Researcher: The target is a bacterial CoA-binding domain-containing protein: MFNNPGPAAIKALLQRTRSIAVVGLSPHPKRPSHSVARHMQQFGYRVVPVRPMMEEVLGEKAYTSLTELPFPVDIVNVFRAAEHLPQLVEECIRIACPAIWIQQGIVNEEAAQRASQAGLIVVMDRCIYRDYLELMV

The starting nanobody is: QVQLQESGGGLVQAGGSLRLSCAASGNISSIVRTGWYRQAPGKEREFVAGIYVGITNYADSVKGRFTISRDNAKNTVYLQMNSLKPEDTAVYYCAARLAYEIGAYWGQGTQVTVSS

In silico complex, binder last:
Amino acid sequence: MFNNPGPAAIKALLQRTRSIAVVGLSPHPKRPSHSVARHMQQFGYRVVPVRPMMEEVLGEKAYTSLTELPFPVDIVNVFRAAEHLPQLVEECIRIACPAIWIQQGIVNEEAAQRASQAGLIVVMDRCIYRDYLELMV
Amino acid sequence: QVQLQESGGGLVQAGGSLRLSCAASGNISSIVRTGWYRQAPGKEREFVAGIYVGITNYADSVKGRFTISRDNAKNTVYLQMNSLKPEDTAVYYCAARLAYEIGAYWGQGTQVTVSS
Repeated sequence: MFNNPGPAAIKALLQRTRSIAVVGLSPHPKRPSHSVARHMQQFGYRVVPVRPMMEEVLGEKAYTSLTELPFPVDIVNVFRAAEHLPQLVEECIRIACPAIWIQQGIVNEEAAQRASQAGLIVVMDRCIYRDYLELMV
Repeated sequence: QVQLQESGGGLVQAGGSLRLSCAASGNISSIVRTGWYRQAPGKEREFVAGIYVGITNYADSVKGRFTISRDNAKNTVYLQMNSLKPEDTAVYYCAARLAYEIGAYWGQGTQVTVSS
């Protein structure tokens, strides 16, 4: 059974994070993925868009997949439907990403368990922007 | 450039305990995550325990029996292994992830053998 880390652990994660890969980052300003990513960027995080068919989002070069990133990232923040999570978890394991953050409303317990058992810190069904406001401000 | 050295492995009877050590040297200020992995003969390497920014996590097969900890003064991460079972027999590897490099650094491994 998967359980999220407690508030102190989530705060520690956000304090140590420098870079966030945002999977499913929409170029459309009113989409939740865009709004959340923009706010995290304003808080000082390096936002790395991951989505196909785009060159740039929020002033940052976009990459087609996690396995194409030429540098490590500290959190993979996911805005994709739950059926994509098993593949994304395997990609996170391959690149040795320390944490995956699955956004509010997206739940796949089996994928979360797989990631946790492979050693990733897993946050699921929470908004990274809202948690930042609650824990860091 | 980080070097990791495991120690503390050996032969122990089922129900016994061992403490593994992972000593880090080199550019250790860049280490952001340290973890223990194990590989039994003919099996894939599997995650055992990790520590990242003070957050610890464990594979289900070892929860309640193994404890990971860090001594910052000695730049050493420990794995306390209690209530050992024959299925814990494996080579145990320490691995470290650095802030600015893709991938992980690995130690050479230490053998743990649990006899029934």

How does it sit, numbering each chain sequentially?

Modeller: Every structure and outcome here is a computational prediction, with no experimental measurement behind it. The binder's CDR2 lays Tyr52, Val53 and Ile55 across target Ala9, Ala12, Leu13 and Arg16, on a helix, and nearby Pro98 and Ile121. Binder Arg33 and Asn57 hydrogen-bond to the target backbone at Gly119. In the framework, Phe47 covers target Gln117 to Gly119, and Asp60 hydrogen-bonds to Gln113 and Gln117. From CDR3, Arg97 forms a salt bridge with target Asp74, while Ile102 rests on the loop of Pro70, Phe71 and Pro72.

Researcher: What do Y100R and I102L do in CDR3?

Modeller: The variant is about as likely to bind, by the model, so the start remains the baseline. Leucine covers the same target loop as isoleucine, as suits a similarly sized hydrophobic residue. Binder position 100 is peripheral: tyrosine grazes target Arg18 and Pro72, and arginine only Pro72.

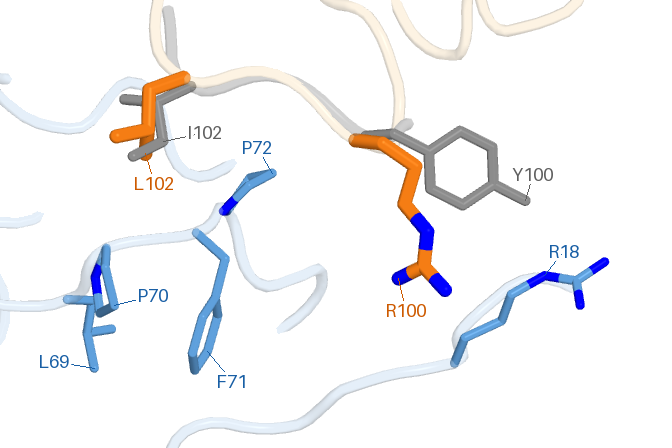
I102L and Y100R, with old side chains gray, new ones orange, and target residues, including Arg18 and Pro70 to Pro72, blue. These views use one predicted model apiece and draw its polar contacts as dashes; a bond that most other predictions lack is treated as absent in the text.

Researcher: And V53A, in CDR2?

Modeller: By the model it is more likely to bind, and it becomes the baseline. Alanine gives up target Ala12 but keeps Arg16, which binder Tyr52 now also reaches. A smaller side chain may let CDR2 settle more comfortably against the helix.

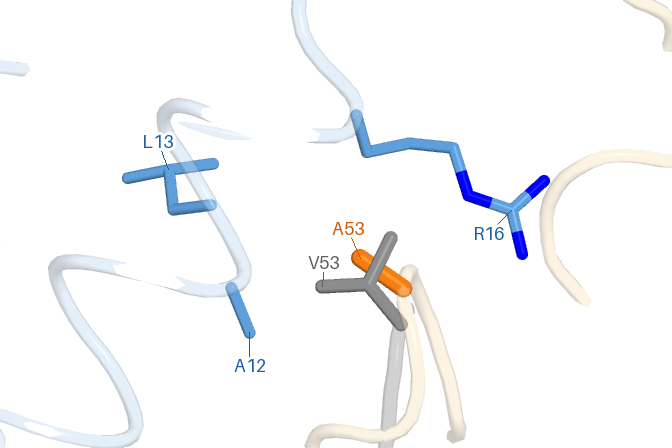
V53A beside target Ala12, Leu13 and Arg16.

Researcher: How about I28T, Y52F and A99D together?

Modeller: Binding is predicted to be less likely, so none is kept. Binder position 28, in CDR1, makes no lasting contact either way. Phe52 retains target Pro98 and Ile121 but trades Arg16 for Leu13. In CDR3, Asp99 turns a glancing contact with target Arg18 into a salt bridge, which is not enough to carry the combination.

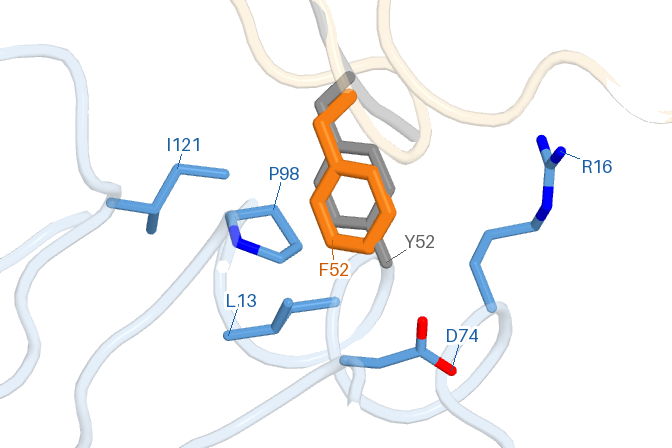
Y52F among target Leu13, Arg16, Pro98 and Ile121.

Researcher: What if Y52F is paired with R33K, in CDR1?

Modeller: The model finds this less likely to bind, and the baseline stands. Lysine preserves the hydrogen bond to the target's Gly119 backbone but loses arginine's packing there, and Phe52 lets go of target Arg16. Either loss could contribute.

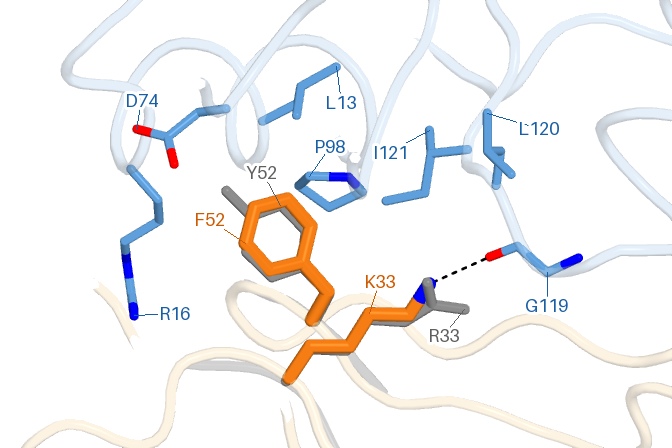
Y52F and R33K, with target Arg16, Pro98, Gly119 and Ile121.

Researcher: What about R33S with R97V?

Modeller: That variant is far less likely to bind, by the model, and is dropped. It has no reliable placement, so its contacts are unknown. In the baseline, Arg33 reaches the target backbone at Gly119, while Arg97 reaches it at Val73 and Ala96 and pairs with Asp74. Short, uncharged replacements probably cannot span those gaps.

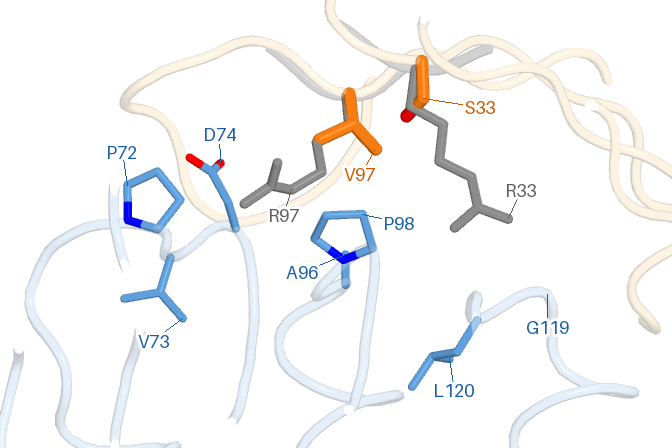
R97V and R33S laid onto the earlier design's pose, near target Val73, Asp74, Ala96 and Gly119.

Researcher: And Y52F, A53S and G103R?

Modeller: Predicted binding becomes much less likely, leaving the baseline unchanged. No dependable pose emerges. Serine adds polarity where alanine meets target Arg16, and arginine adds bulk where a CDR3 glycine skims target Ile95 and Ala96. Crowding is plausible, but the substitutions cannot be separated here.

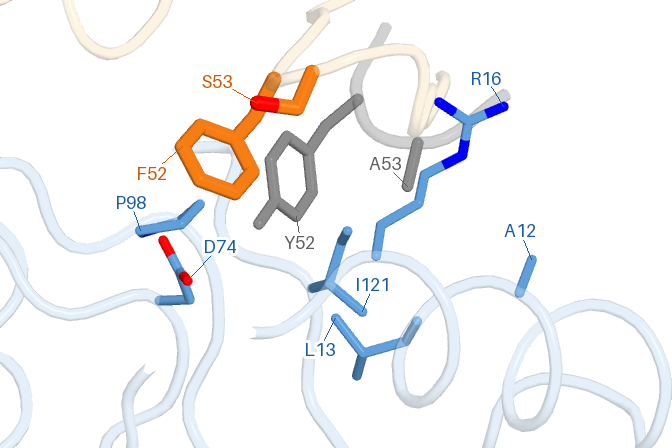
Y52F and A53S near target Ala12, Leu13, Arg16 and Pro98.

Researcher: What does Y52F do alone?

Modeller: It makes the design less likely to bind, by the model, so tyrosine stays. Without its hydroxyl, the ring still lies against target Pro98 and Ile121, but meets Leu13 instead of Arg16. That shift may be the cost in this baseline, and could account for part of the decline in the earlier combinations containing it.

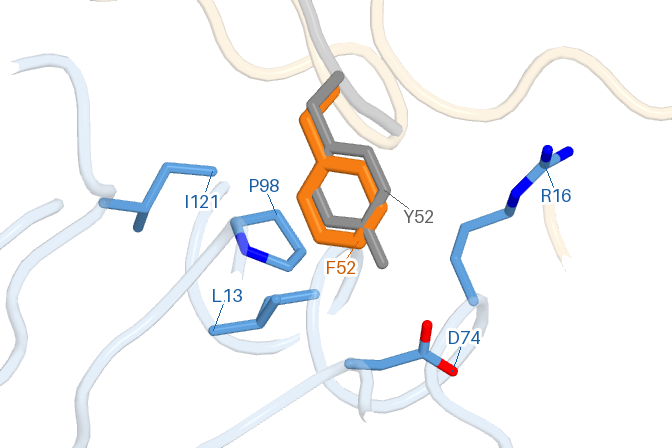
Y52F with target Leu13, Arg16, Asp74, Pro98 and Ile121.

Researcher: How do A59L and G103A fare?

Modeller: Together they are more likely to bind in the prediction, and both enter the baseline. In CDR2, Leu59 lies against target Gln117, which alanine only brushed, so its length may fill spare room. Ala103 has no persistent contact. Elsewhere, binder Arg33 gains hydrogen bonds to the target backbone at Ala96 and Cys97, while Arg97 loses its Val73 hydrogen bond and Asp74 salt bridge. The benefit therefore need not be local.

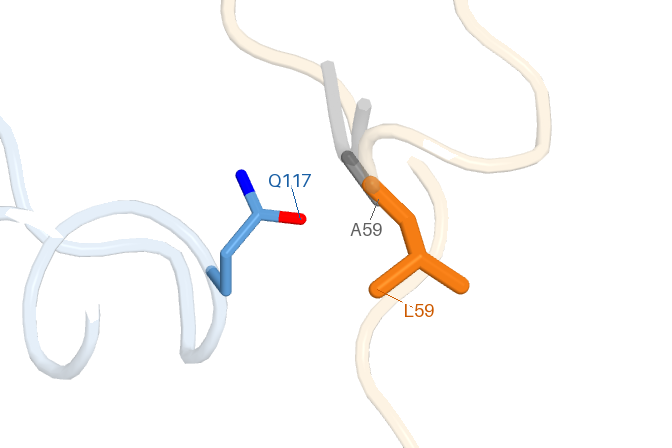
A59L beside target Gln117.

Researcher: What happens with R33K and the reversal A103G?

Modeller: The model rates the variant more likely to bind, making it the baseline. Lys33 stays against target Pro98 and hydrogen-bonds to the backbone of Gly119 instead of Ala96 and Cys97. Its charged tip suits a backbone carbonyl. Binder position 103 has no stable contact before or after, though glycine could relax the loop, so neither substitution gets sole credit.

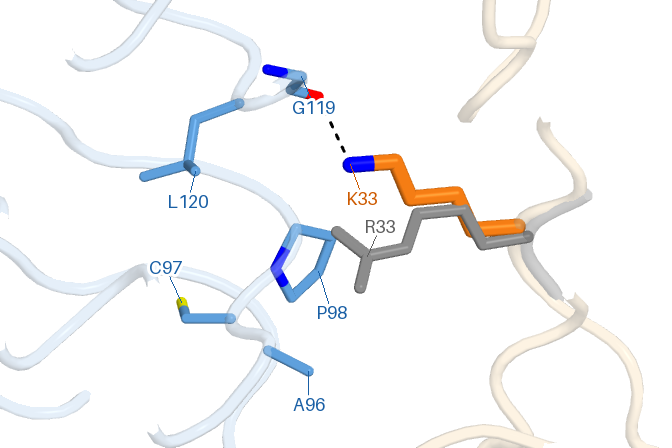
R33K among target Ala96, Cys97, Pro98 and Gly119.

Researcher: And Y52F with A99D and A104L?

Modeller: This combination is more likely to bind, by the model, and all three are carried forward. In CDR3, Leu104 reaches target Ala96 where alanine had no steady partner, and binder Ile102 adds target Ile95. Phe52 keeps target Leu13 and Pro98 but loses Arg16 and Ile121, while Asp99 merely skims Pro72. Hydrogen bonds also disappear, from binder Asn57, Arg97 and Tyr100 to target Leu120, Ala96 and Arg18 respectively. The added hydrophobic contact may outweigh these losses, so this does not show that Y52F itself has become helpful.

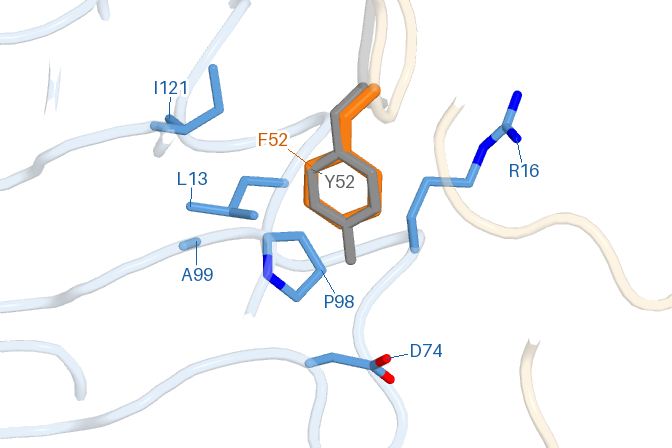
Y52F near target Leu13, Arg16, Pro98 and Ile121.

Researcher: What about F52Y, L59A and E101P?

Modeller: The prediction makes binding far less likely, and the baseline holds. There is no trustworthy pose to inspect. Alanine removes the side-chain length that met target Gln117, and tyrosine restores a hydroxyl near Leu13 and Pro98. Binder Glu101 hardly contacts target Pro72, but proline restricts the backbone and might distort CDR3. Any of these could contribute.

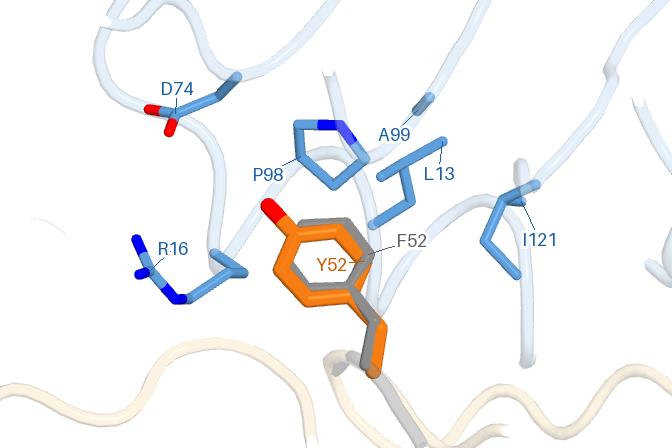
F52Y alongside target Leu13, Arg16, Pro98 and Ile121.

Researcher: And A53D by itself?

Modeller: It is much less likely to bind, by the model, and is discarded. Alanine rests against target Arg16, so aspartate might seem to offer a salt bridge, yet the variant cannot be placed with confidence. Since alanine also outperforms valine, this spot probably has little room, and burying a charge could add to the cost.

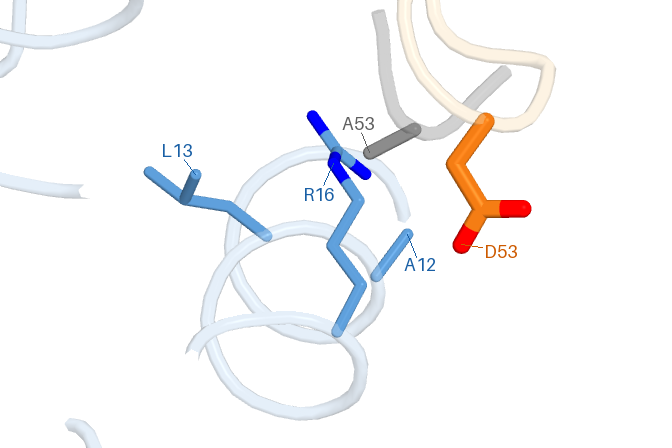
A53D near target Ala12, Leu13 and Arg16.

Researcher: How does I102N with L104T compare?

Modeller: The modelled chance of binding is essentially unchanged, so neither is adopted. Asn102 gives up target Pro70 to Pro72, keeps Ile95 and hydrogen-bonds to the Leu69 backbone. Thr104 only grazes target Ala96. Binder Arg97 regains its bond to the Ala96 backbone but loses Asp74 and Pro98. New hydrogen bonds may roughly offset what is lost.

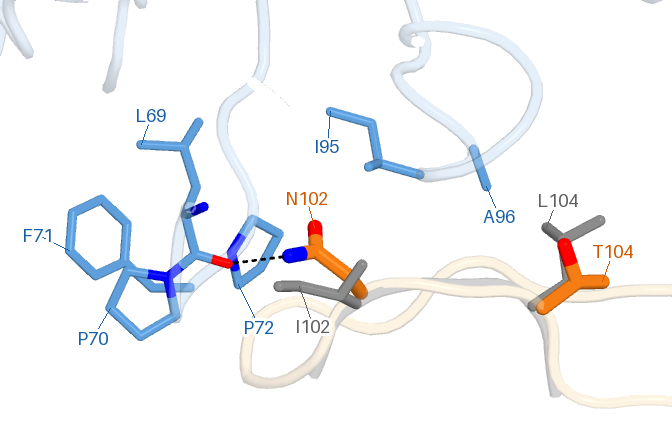
I102N and L104T with target Leu69 to Pro72, Ile95 and Ala96.

Researcher: What do R97Y and I102W give?

Modeller: A variant far less likely to bind, by the model, so the baseline stays. Tyr97 keeps the hydrogen bond to target Val73 and adds contact with Pro72 and Cys97. Trp102 hydrogen-bonds to the target backbone at Leu69 and Phe71, and CDR2 gains contacts too. However, the salt bridge to target Asp74 is gone. Other variants lose it without such harm, so the contacts do not explain the drop well. Fitting both large rings may strain the loop.

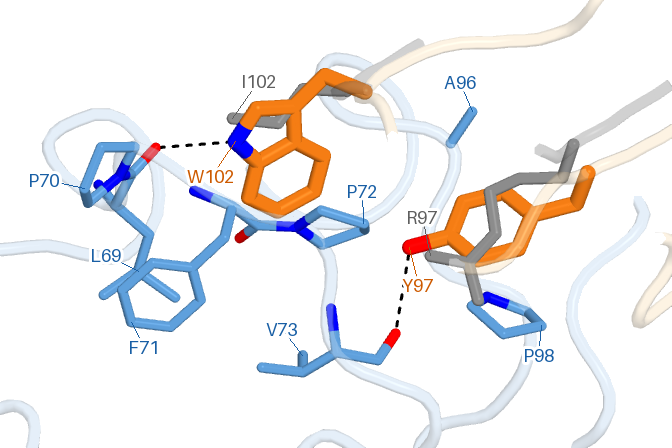
I102W and R97Y against target Leu69 to Val73, Ala96 and Pro98.

Researcher: And A53L with G103N?

Modeller: Binding is much less likely in the model, and both are left behind. No convincing pose is found. Leucine may crowd target Arg16, consistent with the other larger residues at binder position 53. In the baseline, Gly103 now shares a backbone hydrogen bond with target Ile95, which asparagine could disturb by changing the loop's shape.

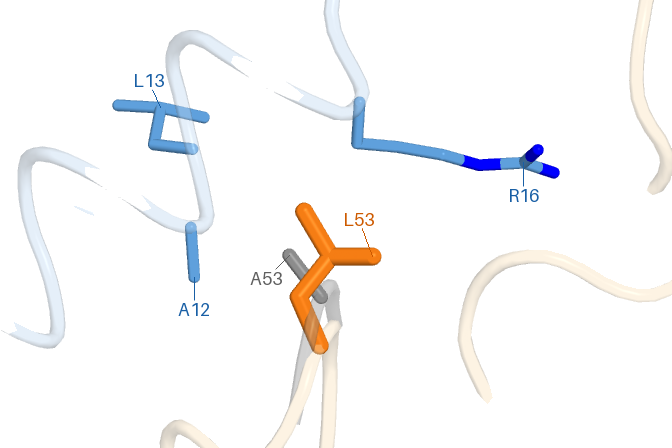
A53L next to target Ala12, Leu13 and Arg16.

Researcher: What about Y58F, in CDR2?

Modeller: By the model it is about equally likely to bind, and the baseline keeps tyrosine. Either ring makes only marginal contact with target Gln117, so the hydroxyl appears to do little at the interface.

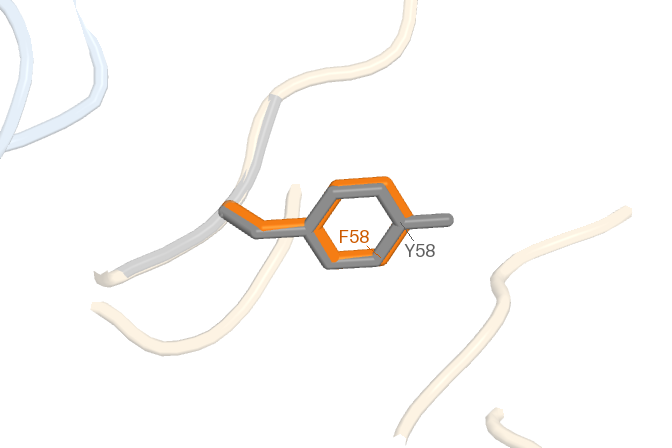
Y58F, with no target residue close enough to be drawn.

Researcher: And F52V with I102T?

Modeller: This pair is predicted to be far less likely to bind and is not kept. Its placement is too uncertain to read contacts from. Valine removes the ring lying across target Leu13 and Pro98, and threonine offers less hydrophobic surface to Pro70 through Pro72 and Ile95. Polar asparagine was tolerated at binder position 102, which hints that the ring matters more, though nothing isolates it.

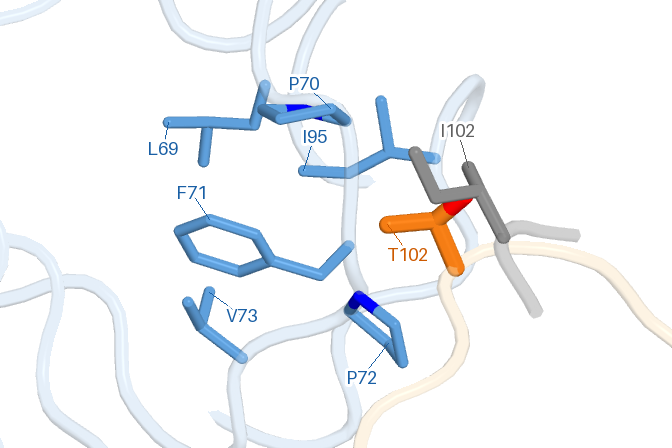
I102T laid onto the earlier design's pose, beside target Leu69 to Val73 and Ile95.

Researcher: Which design is best overall?

Modeller: The baseline carrying R33K, Y52F, V53A, A59L, A99D and A104L. By the model it is far more likely to bind than the start, and its interface is predicted with confidence.

Its sequence is: QVQLQESGGGLVQAGGSLRLSCAASGNISSIVKTGWYRQAPGKEREFVAGIFAGITNYLDSVKGRFTISRDNAKNTVYLQMNSLKPEDTAVYYCAARLDYEIGLYWGQGTQVTVSS

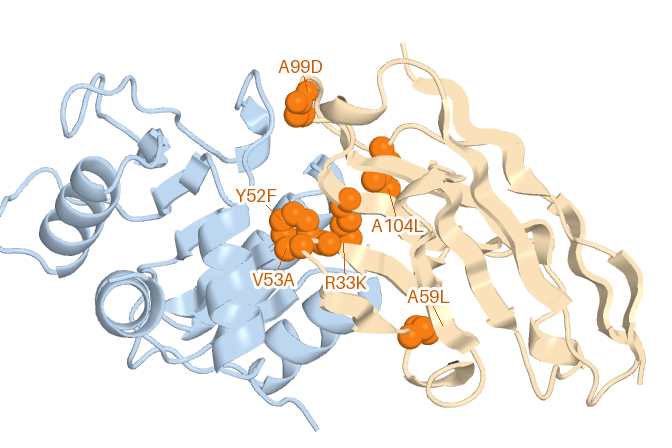
The whole final complex, with the target pale blue, the binder pale orange, and side chains that differ from the start as orange spheres.

Researcher: So what does this target want from a binder?

Modeller: The predictions favor polar side chains that reach its exposed backbone, surrounded by hydrophobic contact. That means long, positive residues at binder positions 33 and 97: lysine toward target Gly119, and arginine toward Val73 and Asp74. Binder Asn57 and Asp60 add hydrogen bonds, and Phe47 and Ile55 add packing, although no variant tests those positions.

They also favor an aromatic ring at binder position 52 over target Leu13 and Pro98, and a small alanine at 53 against Arg16. Leucines at binder positions 59 and 104 cover target Gln117 and Ala96, though each arrives with other substitutions. Binder Ile102 suits the proline-rich target loop, with leucine or asparagine tolerated in combinations, and Gly103 lets the backbone meet target Ile95.

The changes to avoid, by the model, are bulk or negative charge at 53, shortening 33 and 97 together or 52 and 102 together, and large aromatics at both 97 and 102. Proline at 101 and larger polar residues at 103 are suspect too, since they appear only in combinations predicted to be far less likely to bind.